# Editing a Nanobody Against a Streptomycetaceae Polyketide Cyclase/Dehydrase

A lone arginine on a helix stood out in a binding site otherwise built mostly from β-strands. It belonged to the target, a polyketide cyclase/dehydrase/lipid transport protein from Streptomycetaceae, against which a 113-residue nanobody was edited.

Target sequence: MTVVAFSLVSALTQSGVMEVLTDFSAGRPAAWPGIDADHFQVHGQGDGWAEVTEGTAAAWERARYDWEPGGDRVTITTLDSKLFGPGGGWVFQLTPQGERTLVEVQLTRTPGTLKQKLLASLLPVVGPSQLRKSFAGPLKSHP

Starting nanobody: DVQLQASGGGSVQAGGSLRLSCVASQNIDSFEVLGWYRQVPGSQRERVALITRGSLYYAGSVEGRFTISRDNAKNSIYLQMNNLKPEDSAVYYCRALLGQYYWGQGTQVTVSS

Predicted structure:
């Protein structure tokens, strides 16, 4: 099991960040650098949940999103992933800072194969910087 | 590997004060988020106060009564708890974010009527 966590500060309010994280409309791939349009499929959604496949040909994930409407946390359960297999997921925890939002991100992976374990060993070293870059645009976060 | 050591818990009557301390095993300048959480038996840990490089956060239930602070020279954060109430009784934990989350062991705070 590999755990990586980091933070960023969004210029959006808490509700604004929640809307960005939980917007599964057709515009989602355009907003997120890590999501190609041909690797984006919504399998189902409702109040406070969605199941999607999203990412790139090299790094897609099938995931179950759960949140409370008006809440401060999004939990993402990884049902399957290209690079790491099933298991683990993401937690986005939001804390208001005036008109801005502190976004804490935790990623957990449970690699099974030797190749997956080797890839997961790199997450603590390169993951935070690369993920922060990927999230900075969609979440309106600048240094 | 970061180690956090929390202390300063105890028993006080309502209206009293306590000061919690948490010492890190390394310099805290690089930590992204530091803070205090608390847990009542049977419940999940809840945020009490957070400190980042540029901002502070307090849970609504403690705002105006609790003050989080940091002393980088001592690799420490503190929680000054004033006007304590019985509902503040819990195990208090410090937490740090640096590449992953690190937790201190709990320190018990008990506030009697």
């Amino acid at each position: 099991m590999t755990v990586v966590a980091f933070s960023l500060v969004s210029a959006l309010t808490q509700s604004g960040v929640m809307e960005v994280l939980t917007d599964f409309s057709a515009g989602r791939p355009a907003a997120w650098p890590g999501i190609d349009a041909d690797h984006f499929q919504v399998h189902g959604q409702g109040d406070g949940w969605a199941e999607v496949t999203e990412g790139t040909a090299a790094a897609w994930e099938r995931a179950r999103y759960d949140w409370e409407p008006g809440g401060d946390r999004v939990t993402i359960t990884t049902l399957d992933s290209k690079l790491f297999g099933p298991g683990g997921g993401w937690v986005f925890q939001l804390t208001p800072q005036g008109e801005r939002t502190l976004v804490e991100v935790q990623l957990t992976r449970t690699p099974g194969t030797l190749k997956q374990k080797l890839l997961a060993s790199l997450l603590p070293v390169v993951g935070p910087s690369q993920l922060r870059k990927s999230f900075a645009g969609p979440l309106k976060s600048h240094p | 590997d970061v180690q956090l050591q929390a202390s300063g818990g105890g028993s006080v009557q309502a209206g009293g004060s306590l000061r919690l301390s948490c010492v890190a095993s390394q310099n805290i300048d690089s930590f992204e988020v530091l803070g205090w959480y608390r847990q009542v038996p049977g419940s999940q840990r809840e945020r009490v106060a957070l400190i980042t490089r540029g901002s502070l956060y307090y849970a609504g239930s403690v705002e105006g009564r609790f003050t989080i602070s940091r002393d980088n020279a001592k690799n420490s954060i503190y929680l000054q708890m004033n006007n304590l109430k019985p509902e503040d009784s819990a195990v208090y934990y410090c937490r740090a974010l640096l590449g992953q989350y690190y937790w201190g062991q709990g320190t018990q705070v008990t506030v009697s009527s």

All structures and changes in binding were computed, not measured. Residues are numbered sequentially along each chain, without an antibody numbering scheme.

## 1. Leu97 to Tyr

The first round changed the binder's Leu97 to Tyr in CDR3, where the leucine lay against target Ala5 and Phe6. With this edit, predicted binding went down sharply.

The variant could not be placed reliably on the target. A larger, rigid ring may not have fitted the space that leucine filled, and the edit was dropped.

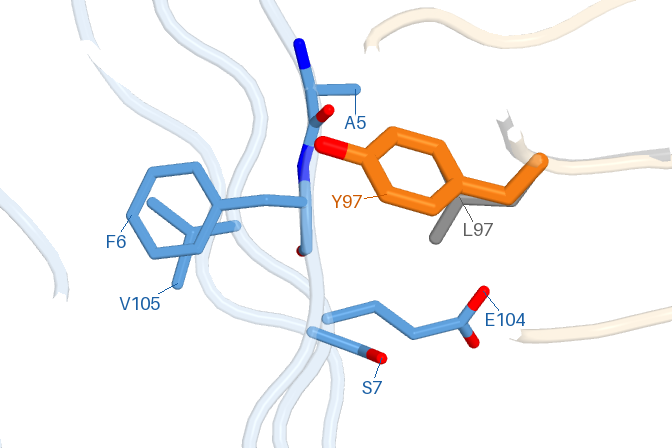
Leu97 to Tyr, laid onto the earlier design's pose, with the old side chain gray, the new one orange, and target Ala5, Phe6, Ser7, Glu104 and Val105 blue. The close-ups each come from a single predicted structure, whose polar contacts are dashed; the text follows the consensus of the predictions, so the two can differ.

## 2. Tyr57 to Asn

In CDR2, the binder's Tyr57 rested on target Thr95 and Pro96. With Tyr57 to Asn, the nanobody was predicted to grip the target about as well as before.

Asparagine still touched Thr95 and gained a hydrogen bond to the Pro96 backbone. The binder's framework Arg47 settled against Thr95 but lost its salt bridge to target Asp72 and its hydrogen bonds to Thr95 and the Leu94 backbone. Gains and losses may have cancelled, and tyrosine stayed.

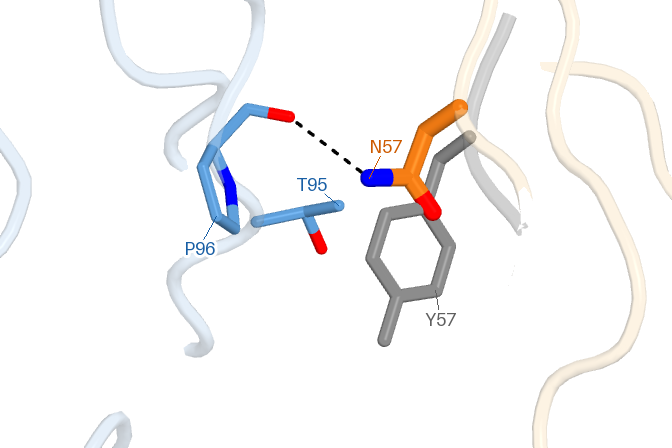
Tyr57 to Asn, beside target Thr95 and Pro96.

## 3. Tyr57 to Leu

Tyr57 to Leu replaced the same ring over target Thr95 and Pro96 with a branched aliphatic group. The model estimated that this greatly diminished binding.

Leucine touched Thr95 and Gln97 but not Pro96. The binder's Val33 also lost contact with target Glu104, as did its Leu50 with Thr95. Hydrophobicity alone apparently could not preserve the local fit, and the edit was discarded.

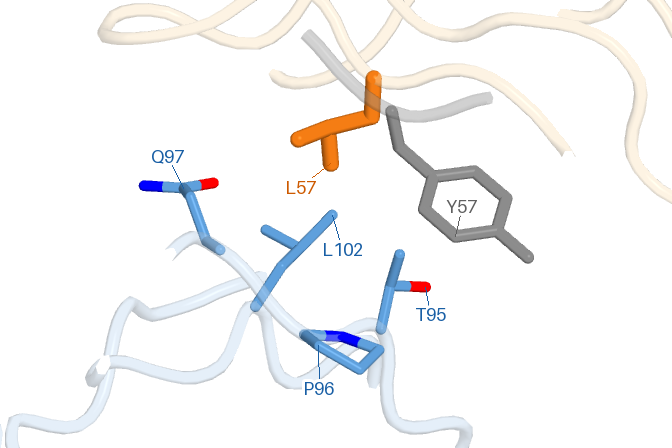
Tyr57 to Leu, with target Thr95, Pro96, Gln97 and Leu102.

## 4. Gly99 to Asp

The binder's Gly99, in CDR3, shared a backbone-to-backbone hydrogen bond with target Ala5. For the nanobody carrying Gly99 to Asp, the computed association was strongly disfavored relative to the starting design.

That bond survived, so the contacts did not explain the loss. One possibility was the cost of bringing an unpaired negative charge to the interface. Glycine was retained.

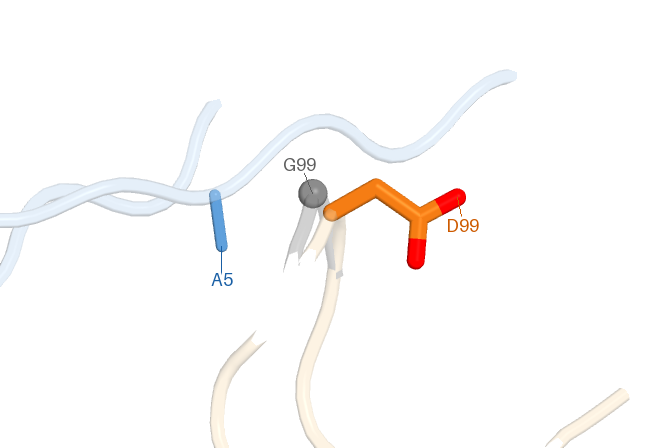
Gly99 to Asp, next to target Ala5.

## 5. Tyr101 to His

Also in CDR3, Tyr101 lay across target Ala5 and Gln106 and hydrogen-bonded to Glu104. Tyr101 to His was predicted to be highly detrimental to binding.

No dependable bound arrangement emerged. Histidine is shorter and more polar, and probably could not both cover this surface and reach Glu104. The starting nanobody remained the best design so far.

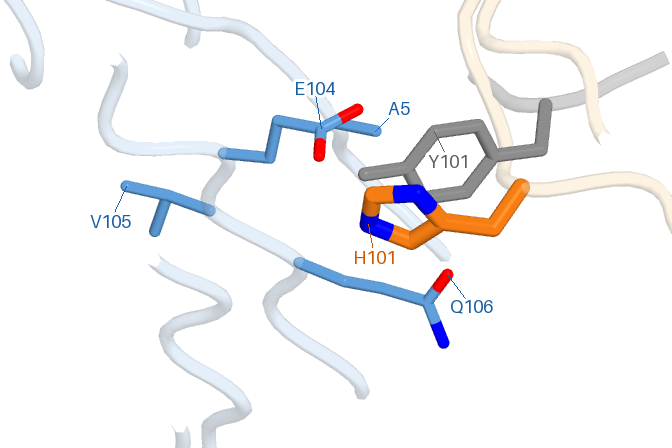
Tyr101 to His, with target Ala5, Glu104, Val105 and Gln106.

## 6. Leu98 to Arg

The binder's Leu98, in CDR3, had no persistent contact with the target. For the Leu98 to Arg variant, binding was expected to be stronger than that of the starting design.

Arginine found no lasting partner either, and the binder's Val33 lost its contact with target Glu104, so the contacts left the gain unexplained. A charged side chain may simply have suited a position facing solvent. The edit was carried forward.

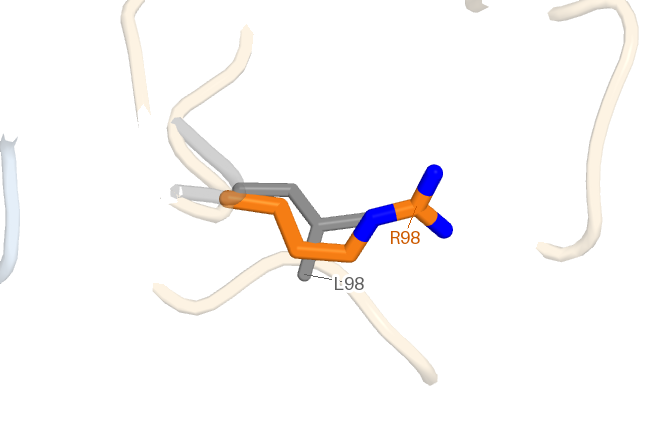
Leu98 to Arg, with no target residue near enough to be drawn.

## 7. Thr52 to Asn

This round changed Thr52 to Asn in CDR2, where the threonine sat against target Leu102. Predicted binding went up relative to the best design so far.

Asparagine kept the Leu102 contact and added a hydrogen bond to target Gln97. Its amide extends farther than threonine's hydroxyl, which plausibly let it reach a polar partner without giving up packing. Asn52 was kept alongside Arg98.

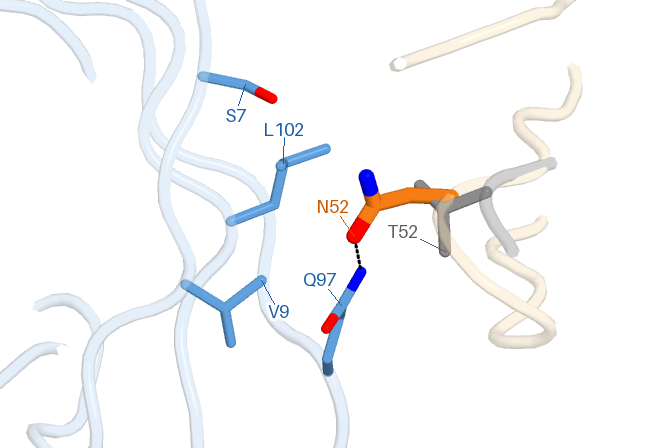
Thr52 to Asn, among target Ser7, Val9, Gln97 and Leu102.

## 8. Glu32 to Met

In CDR1, the binder's Glu32 formed a salt bridge with Arg132, the target's helical arginine. It also leaned on target Phe6 and hydrogen-bonded to both the backbone and side chain of Ser7. With Glu32 to Met, the modelled grip was far worse.

Methionine only grazed Ser7. It offered similar length without a carboxylate, suggesting that charge and hydrogen bonding mattered more than filling space. The edit was rejected.

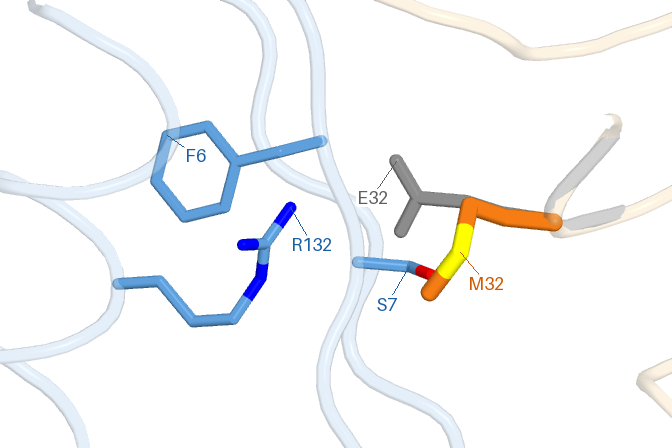
Glu32 to Met, with target Phe6, Ser7 and Arg132.

## 9. Gly99 to Asn

Gly99 to Asn added a neutral amide where the CDR3 backbone bonded to target Ala5. The model estimated that binding was essentially unchanged.

The backbone bond persisted. Because asparagine is close to aspartate in size, the earlier penalty here more likely arose from charge than bulk, although the binder had since changed elsewhere. With no clear gain, glycine stayed.

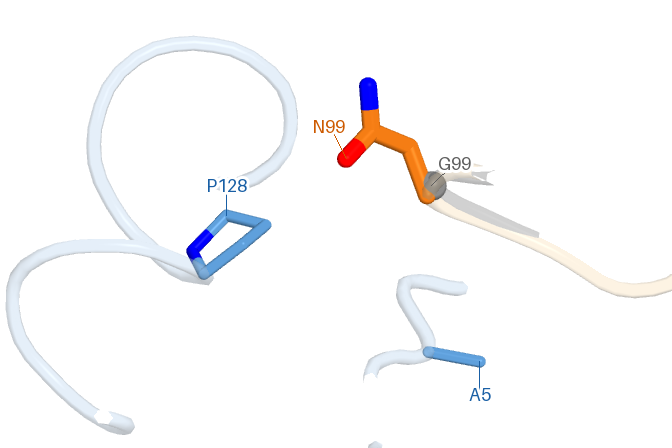
Gly99 to Asn, with target Ala5 and Pro128.

## 10. Ser55 to Tyr

The binder's Ser55, in CDR2, rested against target Gln97. For the nanobody carrying Ser55 to Tyr, predicted association was disfavored relative to the best design so far.

Tyrosine touched the same glutamine and found no further partner. Its bulk may have crowded the loop while offering nothing in return, and the edit was set aside.

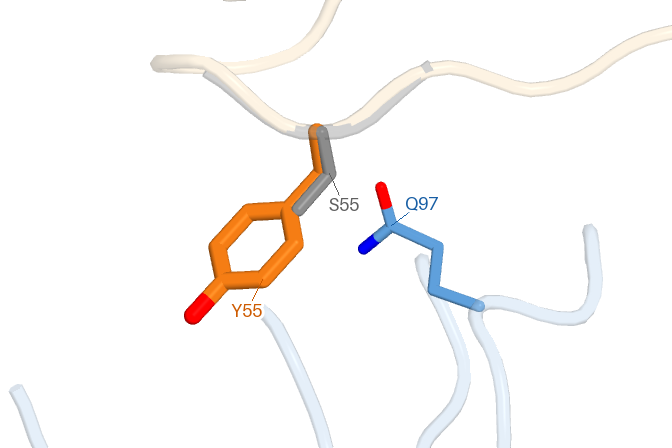
Ser55 to Tyr, beside target Gln97.

## 11. Tyr101 to Asp

By this round the binder's Tyr101 lay against target Ala5, Glu104 and Gln106, still hydrogen-bonded to Glu104. Tyr101 to Asp was predicted to be severely detrimental to binding.

As with histidine, the model found no trustworthy placement. Losing the ring and its hydroxyl was the likely shared cause, perhaps compounded here by repulsion from Glu104. Tyrosine was retained.

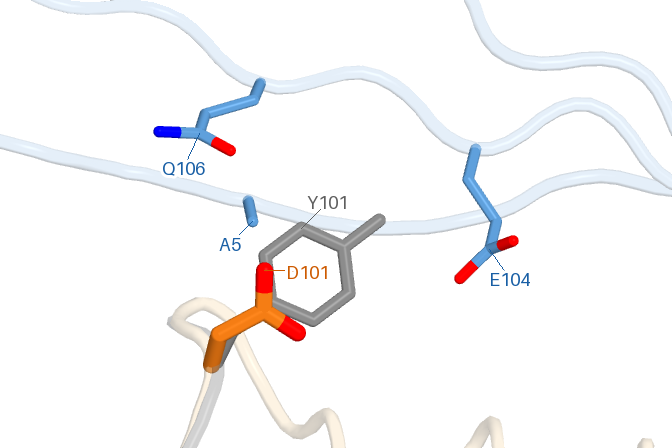
Tyr101 to Asp, laid onto the earlier design's pose, with target Ala5, Glu104 and Gln106.

## 12. Glu32 to Phe

Glu32 to Phe put an aromatic ring where the CDR1 glutamate met target Phe6, Ser7 and Arg132. Binding was expected to be far weaker than that of the best design so far.

The variant's position on the target was uncertain. A phenyl ring could replace neither the salt bridge nor the hydrogen bonds, and any packing with Phe6 apparently did not compensate. The edit was dropped.

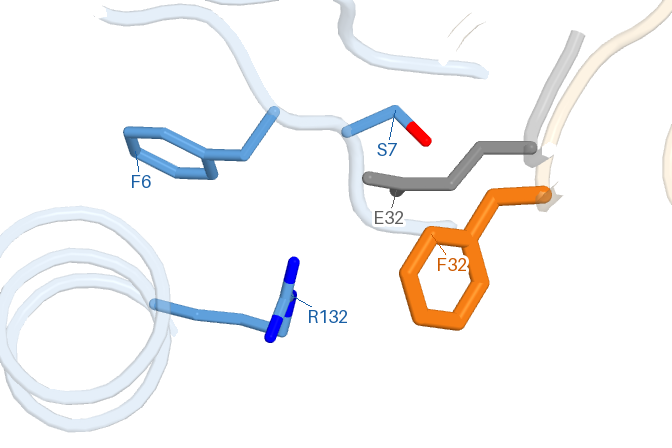
Glu32 to Phe, near target Phe6, Ser7 and Arg132.

## 13. Glu32 to Asn

Glu32 to Asn offered a shorter, neutral but polar side chain to the same target residues, Phe6, Ser7 and Arg132. Predicted binding went down steeply.

Asparagine merely brushed Ser7, and a new hydrogen bond from the binder's Ser55 to target Gln97 did not make up the difference. Polarity without glutamate's reach and charge seemed insufficient, so Glu32 stayed.

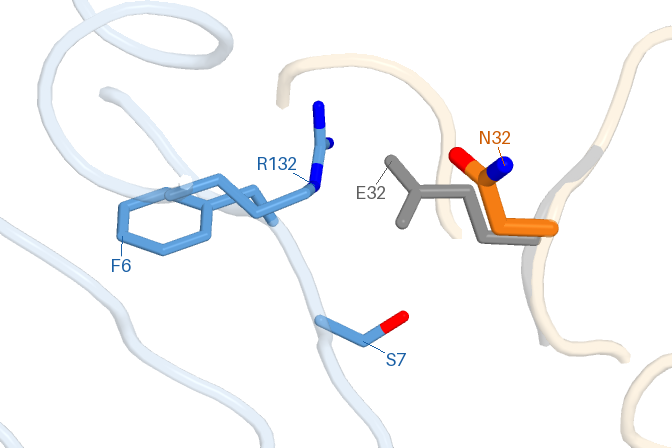
Glu32 to Asn, alongside target Phe6, Ser7 and Arg132.

## 14. Tyr57 to Arg

Tyr57 to Arg placed a long, positive side chain where the CDR2 ring covered target Thr95 and Pro96. With it, the nanobody was predicted to hold the target far less well.

Arginine touched Thr95 and hydrogen-bonded to the Pro96 backbone, while the binder's Arg47 lost its links to target Asp72 and Leu94. The tolerated asparagine had caused similar changes, so contacts alone did not account for the result. Repulsion between the two arginines was one possibility. The edit was discarded.

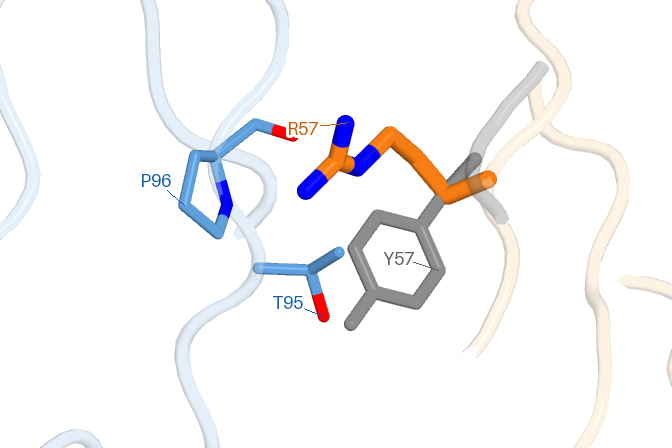
Tyr57 to Arg, with target Thr95 and Pro96.

## 15. Ser55 to Gly

Ser55 to Gly removed the CDR2 side chain that rested on target Gln97. The model estimated that this boosted binding.

Glycine scarcely touched Gln97, so no new contact explained the gain. Together with the tyrosine result, this suggested that the loop benefited from less bulk or greater backbone freedom. The edit was kept.

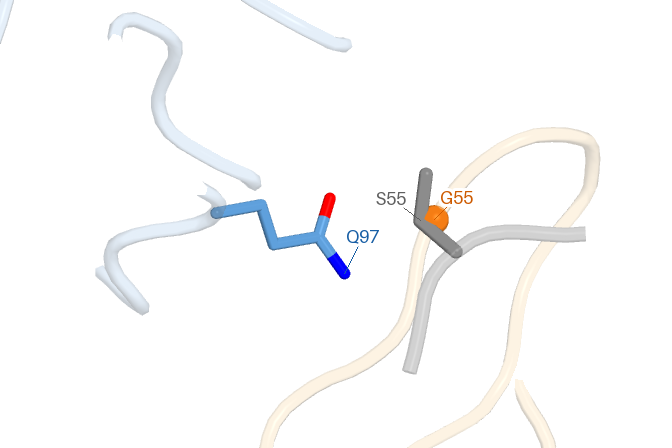
Ser55 to Gly, next to target Gln97.

## The final design and the target's preferences

The best design overall combined Leu98 to Arg, Thr52 to Asn and Ser55 to Gly. Its predicted binding was far better than that of the starting nanobody, and its interface was modelled with confidence.

Final sequence: DVQLQASGGGSVQAGGSLRLSCVASQNIDSFEVLGWYRQVPGSQRERVALINRGGLYYAGSVEGRFTISRDNAKNSIYLQMNNLKPEDSAVYYCRALRGQYYWGQGTQVTVSS

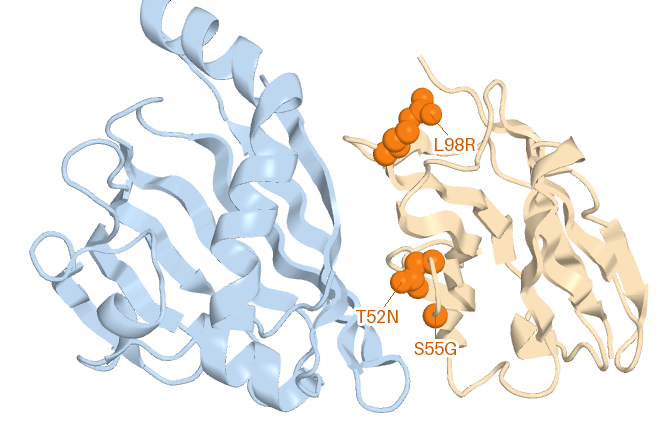
The whole final complex, with the target pale blue, the binder pale orange and the side chains that differ from the start as orange spheres.

The predictions favored keeping three anchors on the binder: glutamate at 32 for target Ser7 and Arg132, leucine at 97 against Ala5 and Phe6, and tyrosine at 101 to cover Ala5 and Gln106 and bond to Glu104. Every replacement tried at these positions was very costly. The binder's Arg47 and Arg95 paired with target Asp72 and Glu104, and its Val33 and Leu50 lay against Leu102 and Thr95, although none of these was edited to test its importance.

Predicted gains came from outside the anchors: an amide at binder position 52 that reached target Gln97, glycine at 55 and, for unclear reasons, arginine at 98. Position 57 accepted tyrosine or asparagine, and position 99 glycine or asparagine. The predictions argued against leucine or arginine at 57, a bulky ring at 55 or 97, a negative charge at 99, and any edit that gave up the carboxylate at 32 or the phenol at 101.